# Designing a minibinder for dynein light chain roadblock

The target was dynein light chain roadblock from Anthozoa, a small subunit of the dynein motor complex.

Target sequence: MASSVENILKRIQSHKGVIGSIVVNSEGTPIRSDLDNSTTLLYASNCHHLAKLARSTVRDIDPQNDLSILRVKSRKYEIIIAPYEEYMLIVVQSDLE

Starting binder, 93 residues: SKRITFIFKLNGEYFEMTISFKGDDGSDDFGEDYEPSEAEIEEIKEDDDGNAVLIIKTPSGEILRIKLPKEVLKAENIRVFIDEKNNIIIIVS

Predicted starting complex, target first:
């Protein structure tokens, strides 16, 4: 049961500016999404790749450490990528205050 | 937490990517109490998977390896700044 994941997603989705969220498994396969299928697949694939590079960098710096959060920000949007248990949460939000 | 921040230009748009991991509690403002100093780039190479690997030397003499997308290999200029808390800023242009 992924009830803790459901609770975190509900809290995230209640925040102003959140456009959508995606949960991927350890292989990068989306298992939950409130975005359309093509957008989900694009974000999951790219974010999984970026997270692997980021995790590798962190562990090269300190092998006992791990990635906490990866943020990718442009002028209009921010993507927040966070490991959680065996999953990875991907949150897309607008940078409009 | 500790951070590595990348600022790069892609297709005419600037992107900021921040990698956060365990370290400081995140209460410190980046750069406010500690001025970053420019770090020396020892090497830029490609790993077996085609990713860029940036090897830098901190002011304390430590060697850090940072993996980046392969597009970094085409950059005209890369500058690295490190503060006393080992927060890192990498500017790719």
């Amino acid at each position: 049961m992924a009830s803790s994941v459901e609770n975190i997603l509900k809290r995230i989705q209640s925040h102003k500016g959140v456009i959508g969220s995606i949960v991927v498994n350890s292989e990068g396969t989306p298992i939950r999404s409130d975005l359309d299928n093509s957008t989900t697949l694009l974000y999951a694939s790219n974010c999984h790749h970026l997270a692997k590079l980021a995790r590798s960098t962190v562990r090269d710096i300190d092998p006992q450490n791990d990635l906490s959060i990866l943020r990718v920000k442009s002028r209009k949007y921010e993507i927040i990528i966070a490991p959680y248990e065996e999953y990875m949460l991907i949150v897309v939000q607008s940078d409009l205050e | 937490s500790k951070r590595i921040t990348f600022i790069f230009k892609l297709n005419g748009e600037y992107f900021e990517m921040t990698i956060s991991f365990k370290g400081d509690d995140g209460s410190d403002d980046f750069g406010e109490d500690y001025e970053p100093s420019e770090a020396e780039i020892e090497e830029i190479k490609e790993d077996d998977d085609g990713n860029a690997v940036l090897i830098i030397k901190t002011p304390s003499g430590e060697i850090l390896r940072i993996k980046l997308p392969k597009e970094v290999l085409k950059a005209e200029n890369i500058r690295v700044f490190i503060d006393e808390k080992n927060n890192i800023i990498i500017i790719v242009s």

The target's site comprised a helical face from H49 to I61, a strand from S68 to K73, and adjoining loops. The starting binder paired its second strand with that strand through backbone hydrogen bonds and laid its fifth strand against the helix.

All structures and outcomes here were computed predictions, untested by experiment. Each trial made replacements in the incumbent, the best design so far. Residues belong to the binder unless identified as the target's.

## Trial 1: F15L+S20T

On the second strand, F15 packed against target S74, while S20 paired with the backbone of target S68 and I69. The variant ranked higher and became the incumbent. L15 additionally reached target V72, T20 kept the pairing, and N51 gained a hydrogen bond to target H49. Leucine may have fitted better, and threonine favors strands, but neither was tested alone.

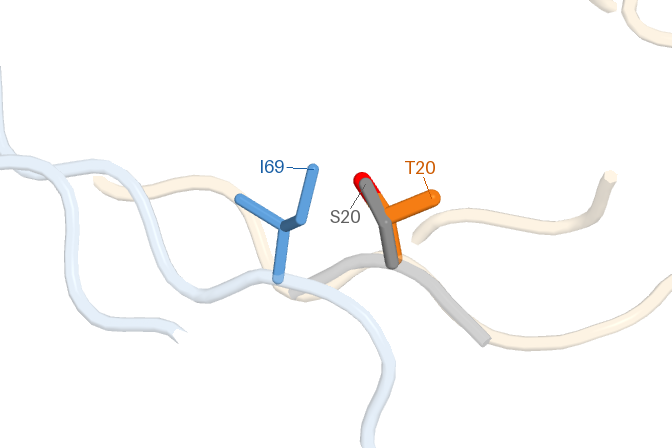
S20T beside target I69, with the old side chain gray, the new one orange and the target blue. Throughout, dashed lines are the polar contacts of just the one model drawn; some don't hold up in repeat predictions, and the text doesn't count them.

## Trial 2: L15F+R65A

L15 rested on target V72 and S74; R65, on the fifth strand, grazed target T57 and D60. By the score, this pair was far inferior. Phenylalanine lost the packing against target V72, and K67 loosened from the helix. Both changes may have mattered, though the replacements' effects were not separated.

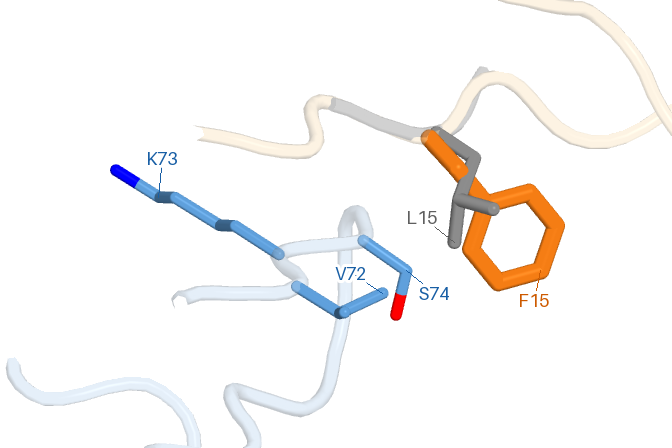
L15F with target V72, K73 and S74.

## Trial 3: L64V+I66T

On the fifth strand, L64 brushed target I61 and I66 packed against target T57. The design underperformed in silico. V64 now packed against target I61, and T66 hydrogen-bonded to target T57. That polar contact may have been a poor exchange for nonpolar packing, although valine could also have contributed.

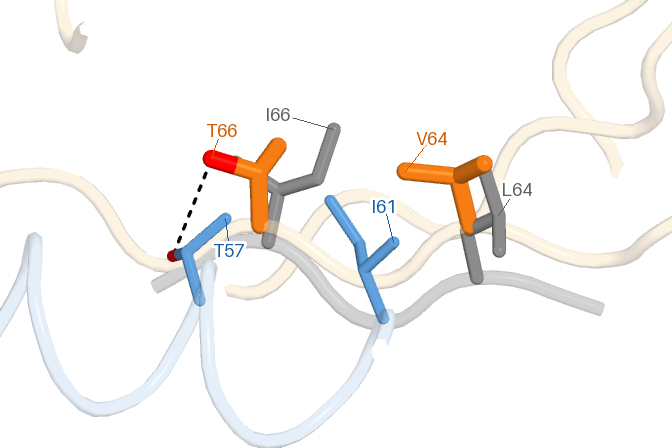
L64V+I66T with target T57 and I61.

## Trial 4: F21M

F21 ended the second strand, lying against target V58 and N65. Methionine ranked far lower. It contacted target V58 and I61 but left target N65. Despite contacts gained nearby, a flexible chain apparently could not substitute for the flat ring.

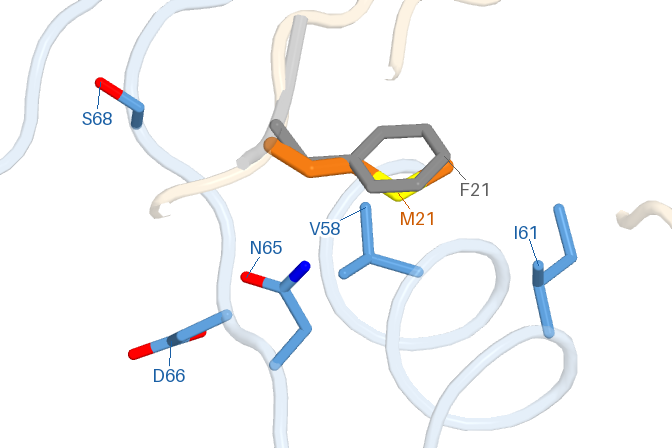
F21M among target V58, I61, N65, D66 and S68.

## Trial 5: K22V

The backbone of loop residue K22 hydrogen-bonded to target N65. The replacement underperformed heavily in silico. Valine kept that bond and added contacts with target D66 and S68, while some helix contacts disappeared elsewhere. Its branched side chain may have suited the loop poorly.

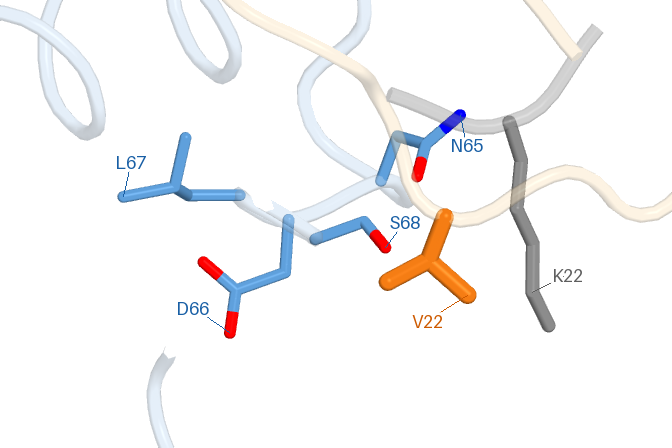
K22V beside target N65, D66, L67 and S68.

## Trial 6: Y14F

Y14, on the second strand, only skimmed target K73, S74 and R75. Removing its hydroxyl gave an inferior design by the score. F14 no longer reached target R75, suggesting that a polar tip was useful beside this charged loop.

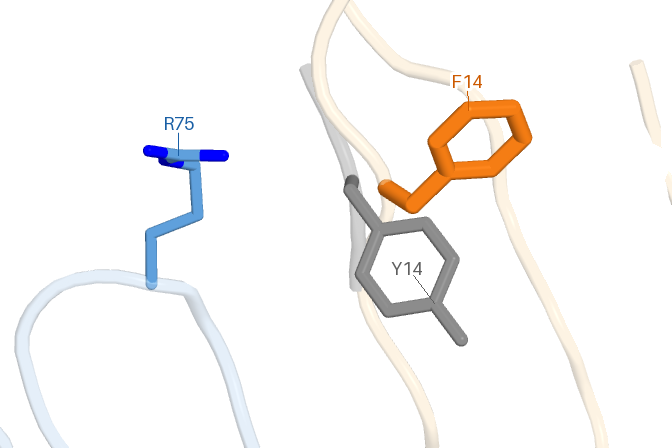
Y14F near target R75.

## Trial 7: I66L

I66 sat against T57 of the target helix. Its isomer ranked lower. Leucine made only glancing contact with target T57 and I61, so the shape of the side chain probably mattered as well as its hydrophobicity.

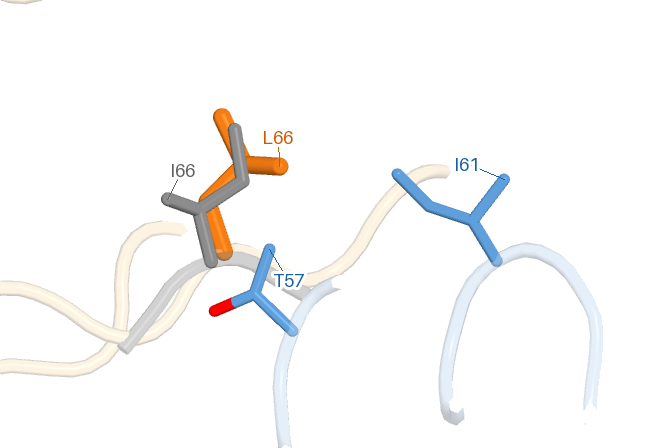
I66L with target T57 and I61.

## Trial 8: K67P

K67, on the fifth strand, packed against target L53 and S56, hydrogen-bonded to the latter, and bonded through its backbone to target T57. Proline underperformed in silico. It lay against target T57 and D60 without those bonds, plausibly because it lacks both a backbone NH and a polar side chain.

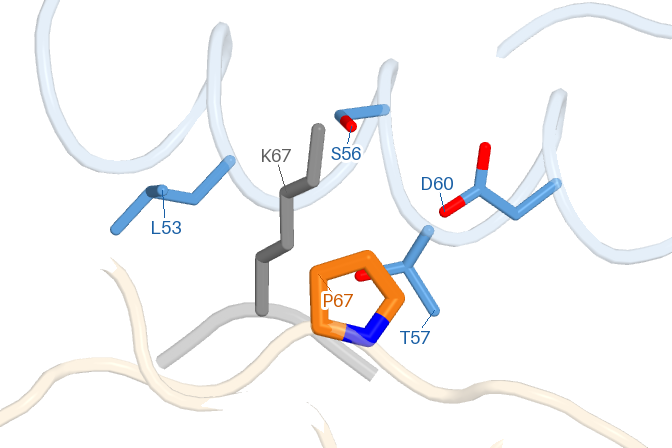
K67P with target L53, S56, T57 and D60.

## Trial 9: L15Y

L15 contacted target V72 and S74. With tyrosine there, the design ranked far lower. Like phenylalanine, it packed against target S74 alone, suggesting that an aromatic ring could not settle against the nearby target valine.

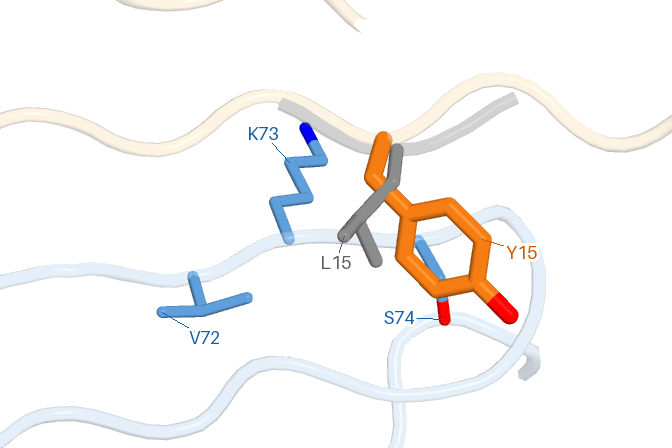
L15Y beside target V72, K73 and S74.

## Trial 10: L15I

This replacement moved the branch point of L15, the residue covering target V72 and S74. The result was far inferior by the score. Isoleucine merely brushed the target, and helix contacts were lost elsewhere. Branching next to the backbone probably prevented leucine's close fit.

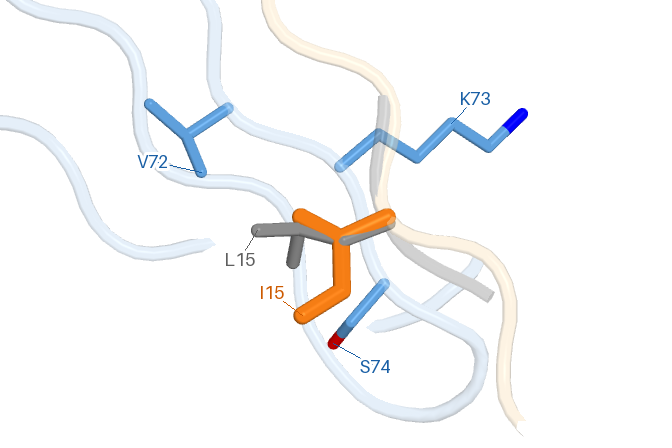
L15I beside target V72, K73 and S74.

## Trial 11: F21Y

The ring of F21 lay against target V58 and N65. Tyrosine outperformed it in silico and was carried forward. Y21 kept the same partners, so the contacts did not explain the gain. Its hydroxyl may have suited the polar loop while the ring preserved the packing.

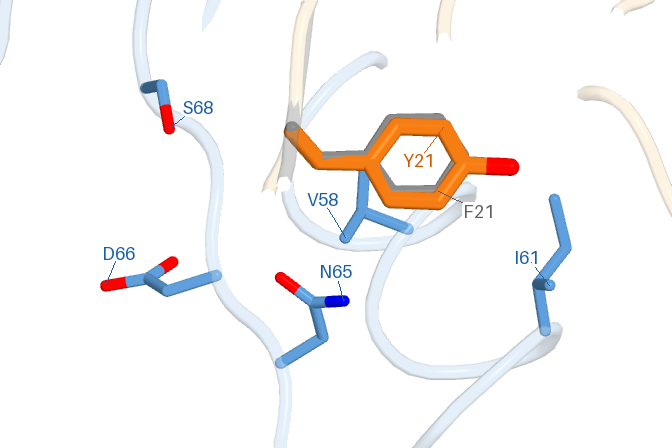
F21Y among target V58, I61, N65, D66 and S68.

## Trial 12: E16Q

E16, on the second strand, paired backbone to backbone with target K73. The neutral amide ranked far lower. The pairing survived, leaving no explanation in the contacts. Glutamate's negative charge may have offered longer-range attraction to target R71 and K73.

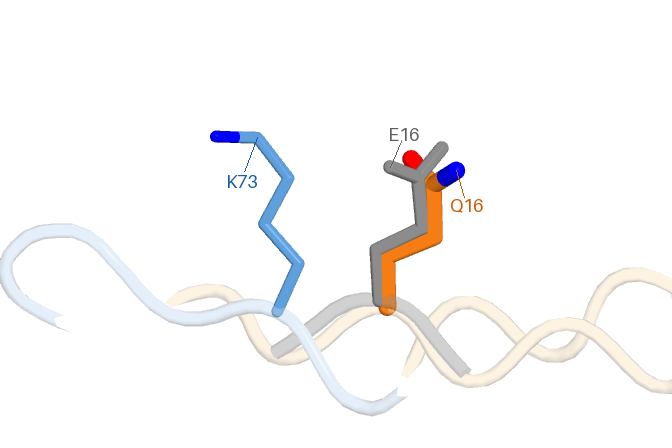
E16Q opposite target K73.

## Trial 13: E16Q+M17I

E16 paired with target K73, and its neighbor M17 packed against target L70 and V72. Together the replacements underperformed by a wide margin in silico. I17 lost target L70, and K67 lost helix packing. Since E16Q alone had caused a large drop, isoleucine's share was unclear.

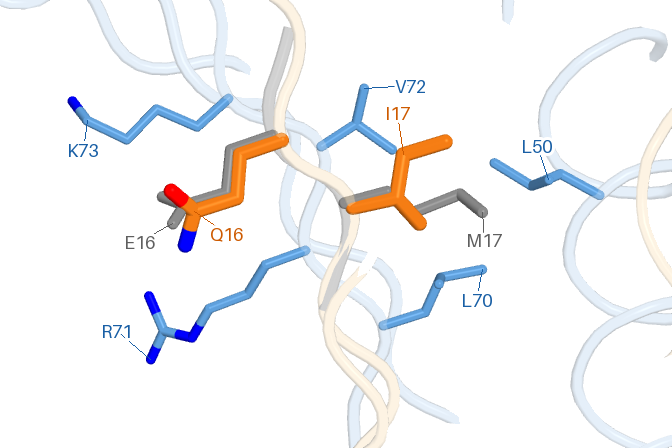
E16Q+M17I with target L50, L70, R71, V72 and K73.

## Trial 14: K22R+L64A

K22 bonded through its backbone to target N65, while L64 lightly touched target I61. The variant was far inferior by the score. It could not be placed reliably on the target, so neither its contacts nor the responsible replacement could be identified.

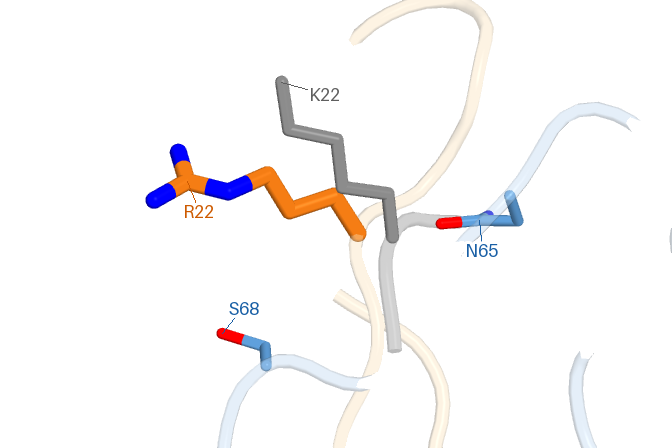
K22R with target N65 and S68.

## Trial 15: L15G+M17A

Between them, L15 and M17 covered target L70, V72 and S74. The trimmed design ranked far lower. G15 only grazed target K73, and A17 retained just target V72. Lost hydrophobic surface was a likely cause, perhaps compounded by glycine loosening the strand.

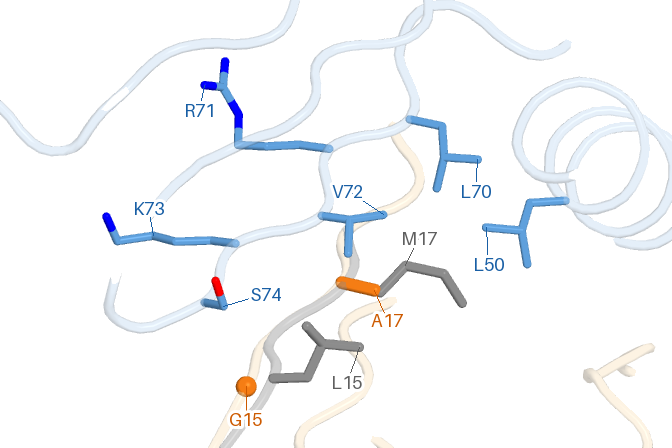
L15G+M17A with target L50 and L70 through S74.

## Trial 16: M17I

M17, which lay on target L70 and V72, was now replaced alone. Isoleucine was inferior by the score. It exchanged target L70 for target L50, suggesting that methionine's long, unbranched chain better reached the target strand.

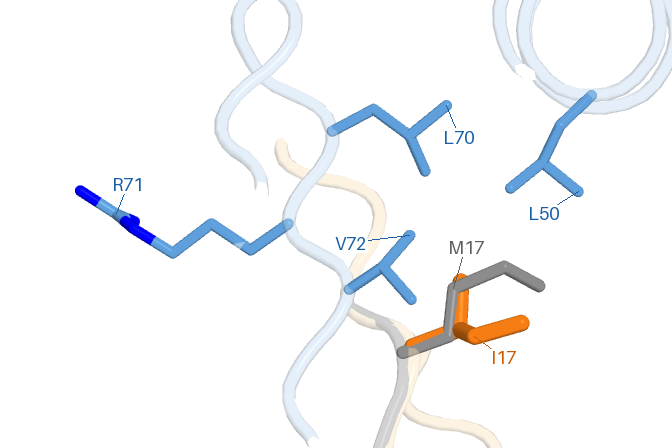
M17I among target L50, L70, R71 and V72.

## Trial 17: M17F+R65K

M17 packed against target L70 and V72, whereas R65 skimmed target T57 and D60. In silico, the pair greatly underperformed. F17 also traded target L70 for target L50, and K65 remained peripheral. That trade may again have been costly, but its effect was not isolated.

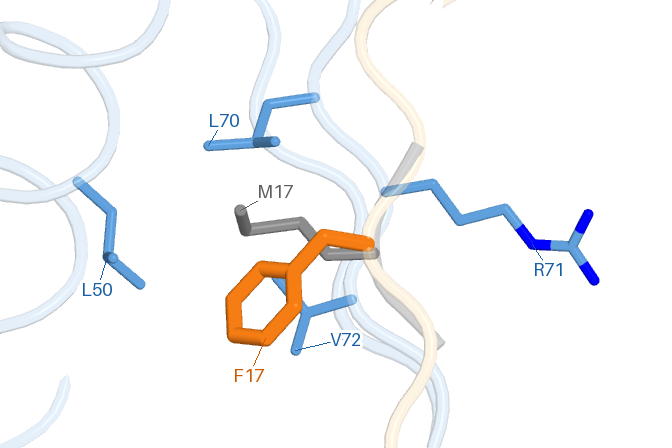
M17F among target L50, L70, R71 and V72.

## Trial 18: F6V

F6, on the first strand, had no lasting contact with the target. Valine ranked higher and joined the incumbent. It made no steady contact either, but the backbone of G12 gained a hydrogen bond to target R75, while M17 lost target V72 and P69 lost target L53. The benefit was presumably indirect, perhaps through repacking within the binder.

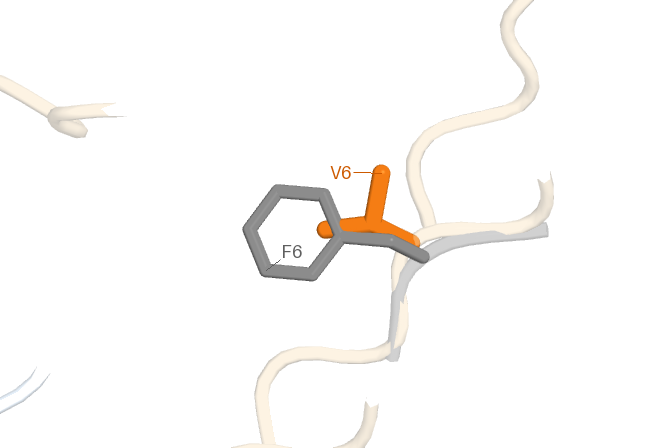
F6V, with no target residue close enough to draw.

## Trial 19: E13W+L68K

E13, on the second strand, brushed target R75; L68, on the fifth, brushed target L53. This design ranked far below the incumbent. No dependable placement emerged, so its contacts could not be read. Removing an acid near arginine or putting a charge near leucine could each have been unfavorable.

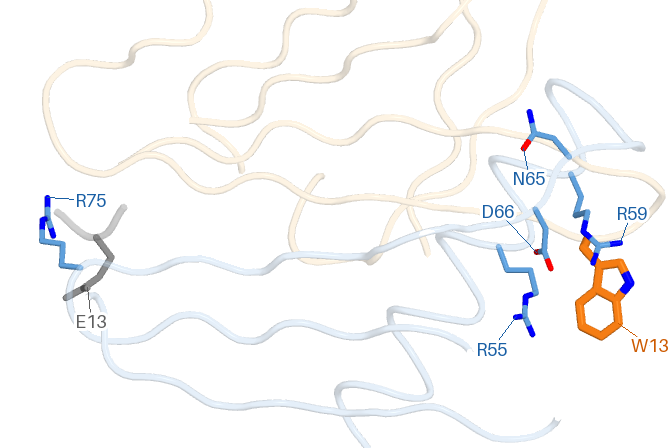
E13W laid onto the earlier design's pose, with target R55, R59, N65, D66 and R75.

## The resulting design

The best design carried F6V+F15L+S20T+F21Y. It was far superior to the start by the score, and its interface was predicted with confidence.

Final sequence: SKRITVIFKLNGEYLEMTITYKGDDGSDDFGEDYEPSEAEIEEIKEDDDGNAVLIIKTPSGEILRIKLPKEVLKAENIRVFIDEKNNIIIIVS

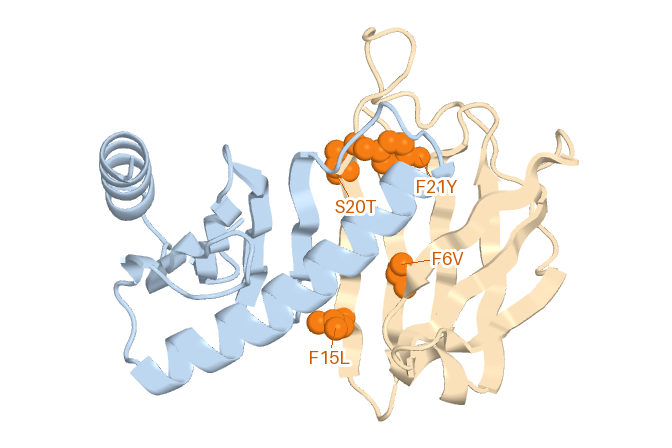
The final complex, with the target pale blue, the binder pale orange and side chains differing from the start as orange spheres.

## What this target wanted from a binder

The predictions favored a strand paired with the target's through the backbones of E16, T18 and T20. Along it, they preferred leucine at 15 against target V72, methionine at 17 reaching target L70, and an aromatic ring at 21, best as tyrosine, against target V58 and N65. Glutamate at 16, tyrosine at 14 and lysine at 22 each ranked above the alternatives tried.

Against the target helix, the favored residues were isoleucine at 66, packing on target T57, and lysine at 67, which supplied hydrogen bonds and, in the final model, a salt bridge to target D60. Away from the interface, valine was preferred to phenylalanine at 6.

The predictions argued against rings or beta branching at 15, shrinking 15 and 17 together, neutralizing 16, and proline at 67. New contacts alone did not ensure a higher rank, and even swaps between leucine and isoleucine were costly when they disturbed the modelled packing.